The binder covered a mostly helical face of the SpoOB alpha-helical domain-containing protein from Desulfitobacterium, where a strip of aromatic and aliphatic side chains ran between polar edges. All the structures and binding effects described here came from model predictions, and experiments might show something different.

Target sequence: MPDKSSLERTLLAEQLDHYRLQRHDFLNHWQVIMGYLQLGKADRALLYMQEGVKGLEVEQQIGQIPQDIVVASLLGLVIALRKEGLWVDVQLESSLKKEEFWQGFWQKEYGEALFGYTKECLAAILKSHRGLEDPVIEIDLCSTESFGCRIALFDDERVIWEQSLCL

The starting design, an 83-residue minibinder: SKFAAEIRRKIAEAADSVEELLKVLEEIIKRAMEVEKMEPSEESEAMYAEILELVNEALEAIINAHEKEQRKRIGKKLGLPNN

Predicted complex (target, then binder):
Amino acid sequence: MPDKSSLERTLLAEQLDHYRLQRHDFLNHWQVIMGYLQLGKADRALLYMQEGVKGLEVEQQIGQIPQDIVVASLLGLVIALRKEGLWVDVQLESSLKKEEFWQGFWQKEYGEALFGYTKECLAAILKSHRGLEDPVIEIDLCSTESFGCRIALFDDERVIWEQSLCL
Amino acid sequence: SKFAAEIRRKIAEAADSVEELLKVLEEIIKRAMEVEKMEPSEESEAMYAEILELVNEALEAIINAHEKEQRKRIGKKLGLPNN
């Protein structure tokens, strides 16, 4: 499997960086929750935690994909967008959770194509989201004939930017 | 207290599941909301102090479960044994 170690080394380095950022973010979340509770504002602590649970649902959905390179690439994108304060939603077609889809589909070139696509989308979104009132990122993953991914930046219901990948 | 014993049992049963531990944390915080509606007293203050202790325990368990999950993912890619 040529070049697997190069992409895998890149994704491993990104995963280690994401782990360190996630630990830091988690400790910040811990401080916010405890702060609200110490102020006797348990309702605010609950709301804060429930917003975080929605974020974990996105990560949990992506983590159900049985192709590690796809998981790592998409999680890297989600975490980077959240560092910029952007809300991210994911819609994941159930067939993409099944190993038999990926075993019949996956080719070595697709990992670099997907990784490159996520980096292009991140760069474009970072240029486009400034000045928006309520920016939301939507990631749609489908398996009609092959793997398809659409990443879109919304402001309210208006599409500001979008790009699709079809493998 | 009885509530604290039940919460600690749930944390132990959830083990390495971040998802289950988050449900436990939610339960603890909802209990905090109930205690906040009580009239201030030595009893309600003691109940709230116990709740803060349980929240810290749940949050620590969540961090530990998350770190175990990350080590398993990284170890799989490097071919290392899972812990």
């Amino acid at each position: 499997m040529p070049d697997k170690s190069s992409l895998e080394r890149t994704l491993l380095a990104e995963q280690l960086d994401h782990y360190r950022l996630q630990r830091h973010d988690f400790l910040n979340h811990w401080q916010v929750i405890m702060g609200y509770l110490q102020l006797g504002k348990a309702d605010r602590a609950l709301l804060y935690m429930q917003e975080g649970v929605k974020g974990l649902e996105v990560e949990q959905q992506i983590g159900q994909i049985p192709q590690d390179i796809v998981v790592a690439s998409l999680l890297g994108l989600v975490i980077a967008l959240r560092k910029e304060g952007l809300w991210v939603d994911v819609q994941l077609e159930s067939s993409l959770k099944k190993e038999e889809f990926w075993q019949g589909f996956w080719q070595k070139e697709y990992g670099e194509a997907l990784f490159g696509y996520t980096k292009e989308c991140l760069a474009a979104i970072l240029k486009s989201h400034r000045g928006l009132e309520d920016p939301v990122i939507e990631i749609d993953l489908c398996s009609t004939e092959s793997f398809g991914c659409r990443i879109a930046l919304f402001d309210d219901e208006r599409v500001i930017w979008e790009q699709s990948l079809c493998l | 207290s009885k509530f604290a014993a039940e919460i600690r049992r749930k944390i132990a049963e959830a083990a390495d599941s971040v998802e289950e531990l988050l449900k436990v944390l939610e339960e603890i915080i909802k209990r905090a909301m109930e205690v906040e509606k009580m009239e201030p007293s030595e009893e309600s203050e003691a109940m709230y102090a116990e709740i803060l202790e349980l929240v810290n325990e749940a949050l620590e368990a969540i961090i530990n479960a998350h770190e175990k999950e990350q080590r398993k993912r990284i170890g799989k890619k490097l071919g290392l044994p899972n812990n």

The binder's second helix lay along target A42, L46, M49 and V53. Its third crossed target L37, M34, W30 and F26 and continued toward Y19 and L12. Each mutant was made from the best design so far, the baseline, and compared with it.

The first swap, I29V in the second helix, left computed binding about the same. Isoleucine had rested against target A42 and L46, and valine kept both while also touching M49. The patch seemed to tolerate a slightly smaller branched side chain, and the starting design remained the baseline.

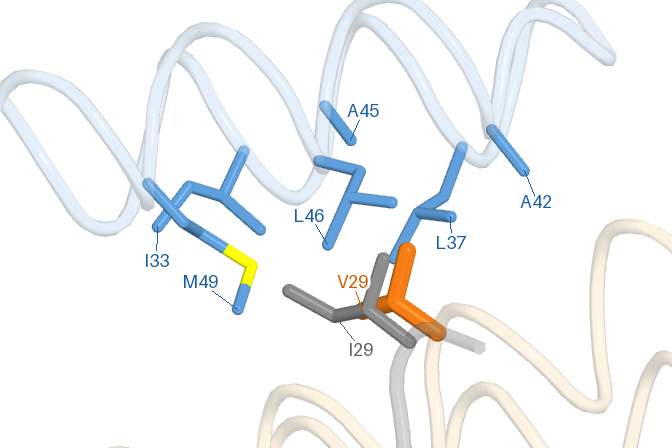
The I29V swap, with the old side chain in gray, the new one in orange, and target residues including A42, L46 and M49 in blue. These views use one predicted model apiece and draw its polar contacts as dashes; some don't hold up in repeat predictions, and the text doesn't count them.

With K76G, in the third helix, computed binding went down sharply. The lysine had no steady contact with the target, and the mutant could not be placed reliably, so contacts did not explain the loss. Glycine favors a flexible backbone and may have destabilized this end of the helix.

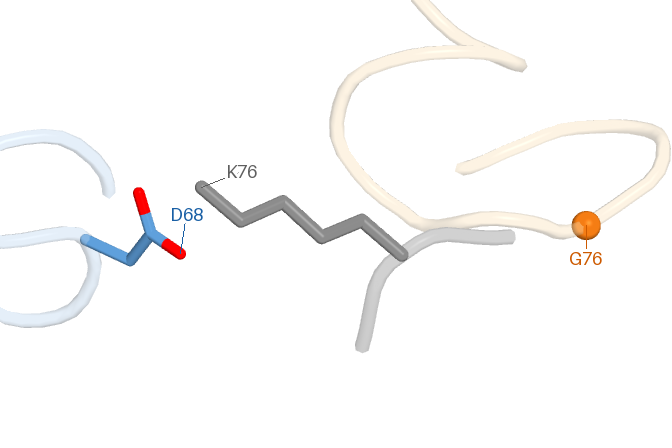
K76G near target D68, with the mutant laid onto the baseline's pose.

Trimming the middle of the third helix with I63V made no real difference to predicted affinity. Valine sat against target F26 and W30 as isoleucine had, apparently still large enough to reach both rings.

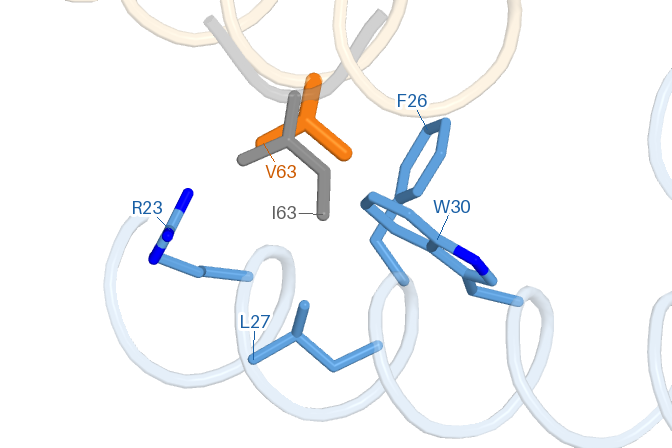
I63V beside target R23, F26, L27 and W30.

L22V was expected to reduce affinity. In the second helix, the leucine had met target V53 and L56, while the mutant's pose was uncertain. Valine is shorter and less comfortable in a helix, and either property could have loosened that hydrophobic contact.

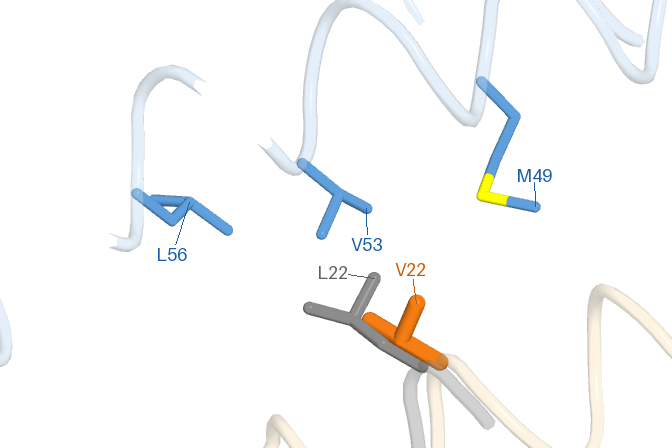
L22V with target M49, V53 and L56.

Computed binding went far down for E67D. From the third helix, the glutamate had leaned on target Y19, hydrogen-bonded to it and formed a salt bridge with target R23. Aspartate keeps the charge with less reach and a lower helix propensity, but without a trustworthy pose the cause of the drop remained unclear.

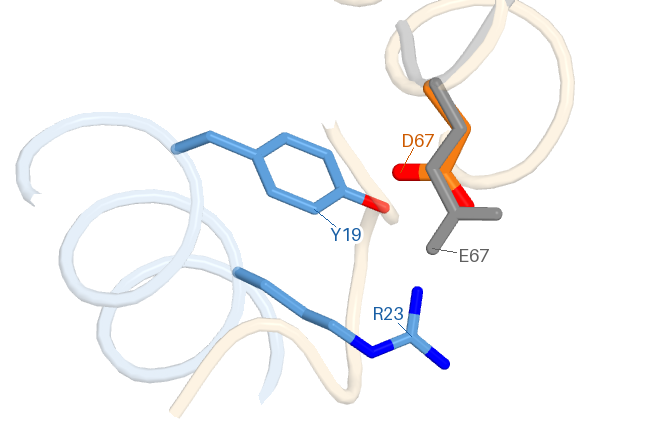
E67D overlaid on the baseline's pose, next to target Y19 and R23.

The charge reversal E60K also brought computed binding down. The glutamate had lain against target W30 in the middle of the interface, and no dependable pose emerged with lysine. Since no salt bridge had been there to lose, altered packing or a broader electrostatic effect was only a guess.

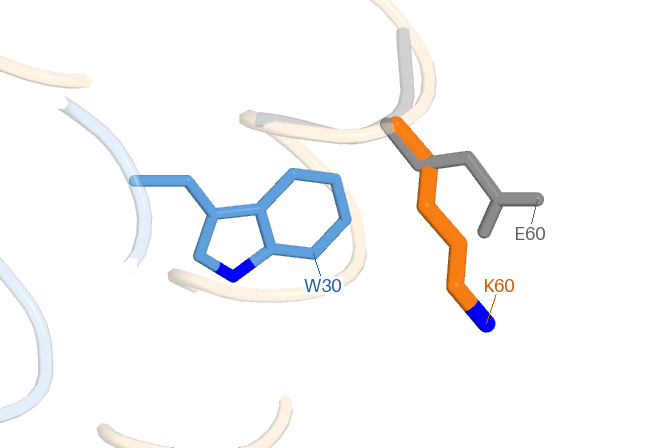
E60K beside target W30, with the mutant superimposed on the baseline's pose.

E67V was expected to leave affinity roughly unchanged. Valine only grazed target Y19 and R23, giving up the hydrogen bond and salt bridge. Meanwhile binder I74 picked up target L16 and Y19, and binder K77 reached target L12. Either these contacts compensated or the glutamate's polar bonds had been worth little. The baseline was still the starting design.

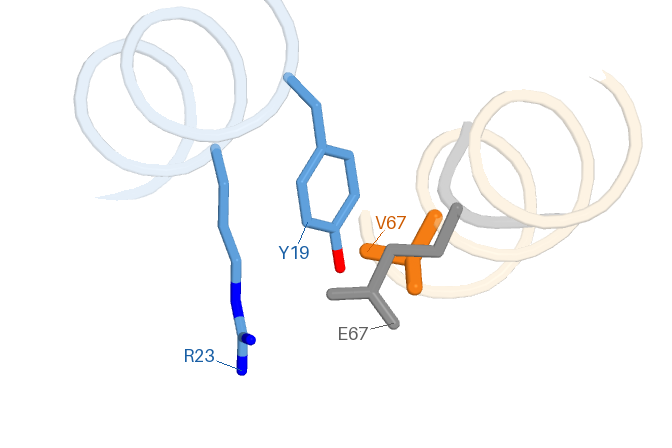
E67V facing target Y19 and R23.

With E19M, in the second helix, computed binding went up by a large margin. The glutamate had made a hydrogen bond to target Q60, whereas methionine lay along both E57 and Q60 of the target. Farther away, binder I74 gained contact with target L16 and Y19. A flexible nonpolar chain probably suited the carbon stems of those polar residues, and the swap also removed a negative charge near target E57. This mutant became the baseline.

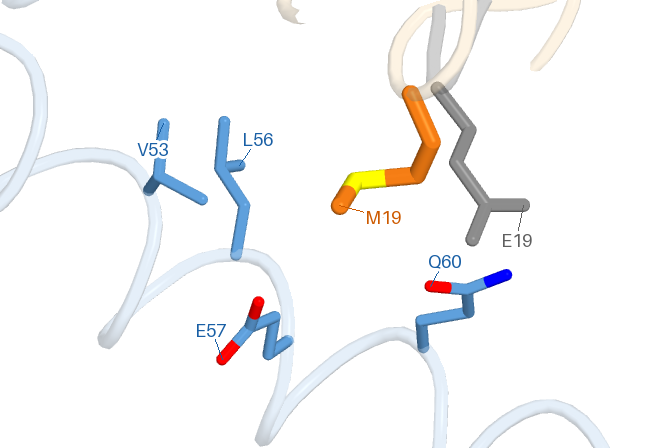
E19M among target V53, L56, E57 and Q60.

E67D was then repeated with binder M19 in place, and computed binding hardly moved. Aspartate kept the contact with target Y19 and the salt bridge to R23, and added a hydrogen bond to the tyrosine. The shorter acid could therefore reach both partners. Its earlier cost seemed to depend on the background, perhaps because that interface was more easily unsettled.

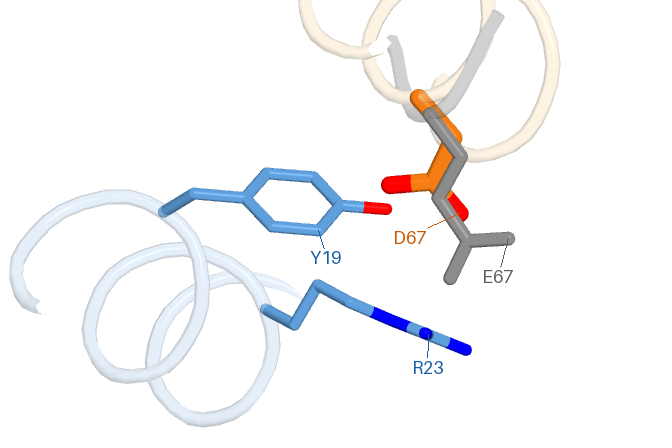
E67D with target Y19 and R23.

Predicted affinity stayed about level with Y48E, early in the third helix. The tyrosine had touched target L37 and hydrogen-bonded to its backbone. Glutamate held no lasting contact, although binder L52 gained one with target Q38. The ring apparently contributed less than its contacts suggested.

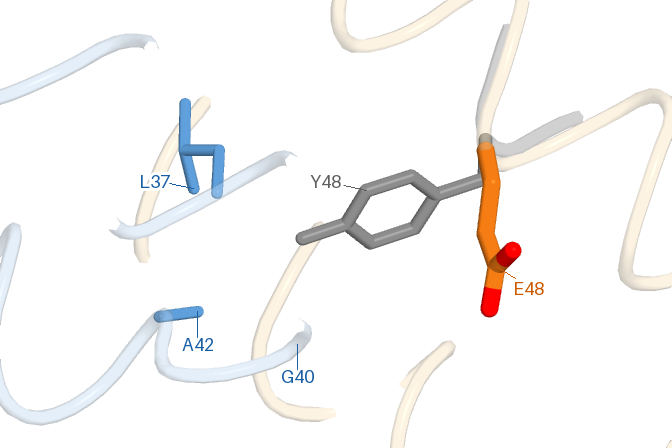
Y48E near target L37, G40 and A42.

R71K was expected neither to enhance nor to reduce affinity appreciably. The arginine had no regular partner, and lysine merely brushed target Y19. A salt bridge appeared between binder K76 and target D68, while binder I29 lost target M49. E19M remained the only swap carried forward.

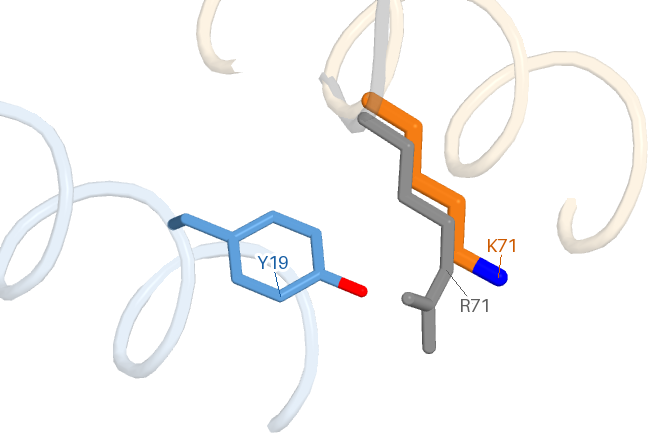
R71K alongside target Y19.

I74W, toward the end of the third helix, sent computed binding up. Isoleucine had contacted target L16 and Y19, whereas tryptophan reached L12, Q15, D68, V71 and A72, spanning two helical segments of the target. Binder R73 also gained hydrogen bonds to the backbone of target G63 and I65, and binder E69 gained one to target Q60. The broad indole plausibly filled space that isoleucine could not and helped seat its neighbors. The swap joined the baseline.

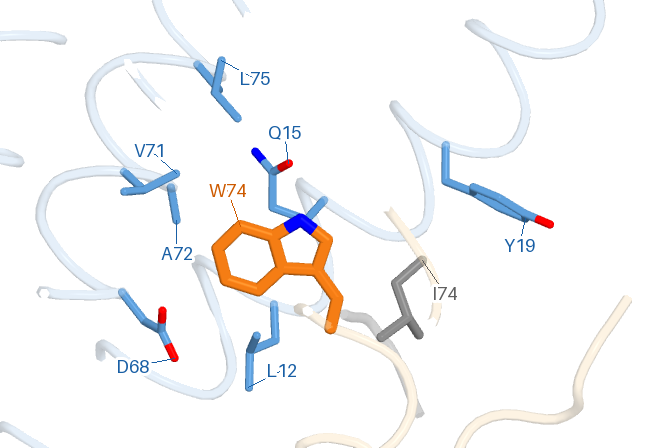
I74W amid target L12, Q15, Y19, D68, V71 and A72.

The next mutant, R73T, was expected to reduce affinity. Besides its hydrogen bonds to the target backbone, the arginine had paired with target D68 and rested on V71. Threonine maintained none of this. Binder W74 also lost target L12 and D68, and binder M33 lost target L46. The site appeared to need arginine's length and its charged, hydrogen-donating tip, so R73 stayed.

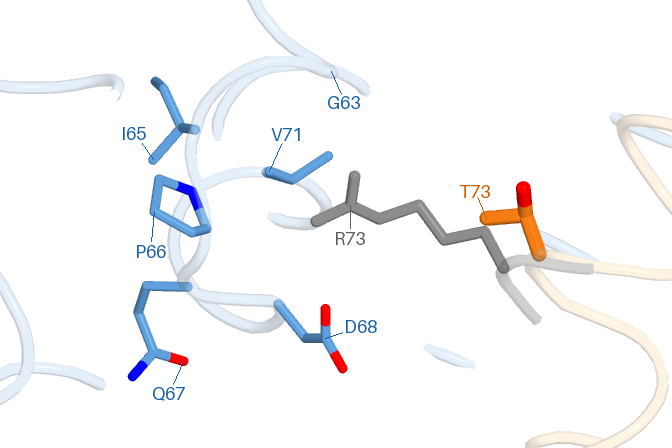
R73T with target G63, I65, D68 and V71.

For H66D, computed binding was essentially unchanged. Aspartate preserved the histidine's contact with target F26 and added a hydrogen bond to target Q22, while binder I29 lost target M49 and binder W74 lost target L12. The extra bond brought no net benefit, and the histidine was retained.

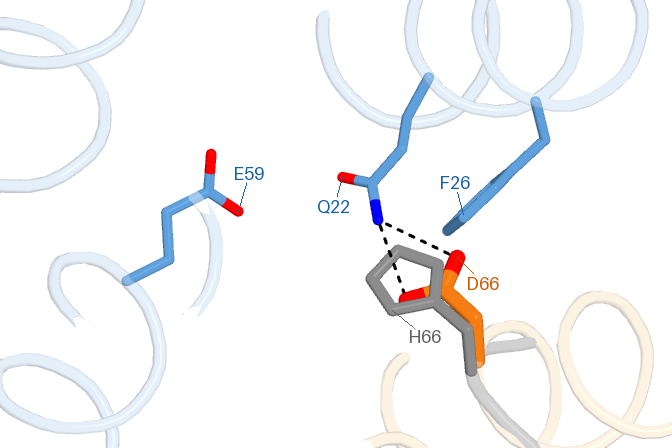
H66D beside target Q22, F26 and E59.

Q70F was expected to enhance affinity. Glutamine had touched only target Y19, but phenylalanine, one helical turn from binder W74, covered target Q15 and L16 as well. Binder H66 and E67 gained contact with target Y19, and binder I63 with target L27, although the hydrogen bond from binder E69 and the contact of binder I29 with target M49 disappeared. The ring likely buried more nonpolar surface, and this mutant became the baseline.

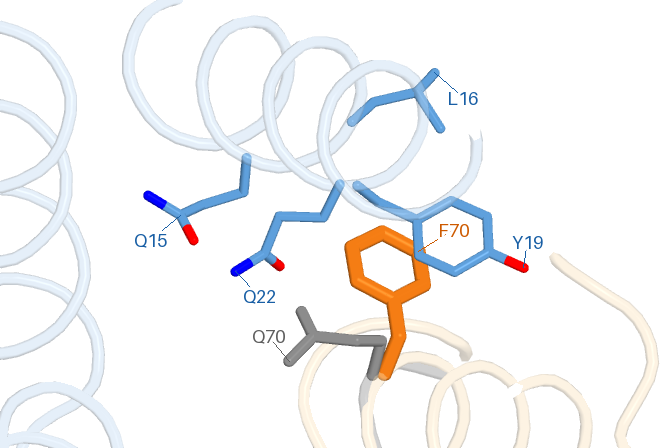
Q70F against target Q15, L16, Y19 and Q22.

Computed binding went down with F70D. Aspartate held only target Y19, releasing Q15 and L16. Binder M19, I63 and H66 lost target L56, L27 and Y19, respectively, although binder L80 gained target Y19. Both polar residues tried here fared worse than phenylalanine, which suggested a preference for a broad hydrophobic side chain.

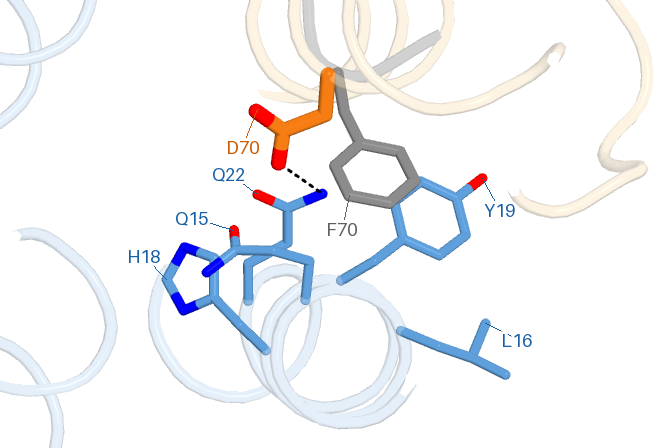
F70D near target Q15, L16, H18, Y19 and Q22.

The best design overall carried E19M, Q70F and I74W. Its computed binding was far above that of the start, and its interface was predicted with confidence.

Final sequence: SKFAAEIRRKIAEAADSVMELLKVLEEIIKRAMEVEKMEPSEESEAMYAEILELVNEALEAIINAHEKEFRKRWGKKLGLPNN

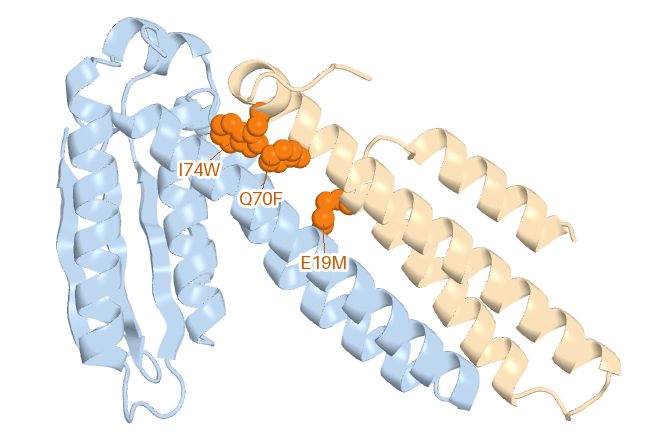
The whole final complex, with the target in pale blue, the binder in pale orange, and the side chains that differ from the start as orange spheres.

Taken together, the predictions favored a long hydrophobic contact with substantial side chains at both ends. In the middle, binder L22, L25, I29 and M33 covered the target from A42 to V53, and binder L52, V55, N56, L59 and I63 covered it from F26 to L37, though most of these positions were never varied. The preferred additions were methionine at binder position 19, against target E57 and Q60, and aromatic rings at 70 and 74, over the surface around target L12, L16, Y19 and V71. Beside the rings, arginine was favored at 73, where it reached the target backbone and D68.

Binder positions 29, 48, 63, 66 and 71 tolerated the swaps tried without gaining from them, and 67 accepted valine, although aspartate there was tolerated only once M19 was present. The predictions argued against valine at binder position 22, lysine at 60, aspartate at 70, threonine at 73 and glycine within the helix at 76.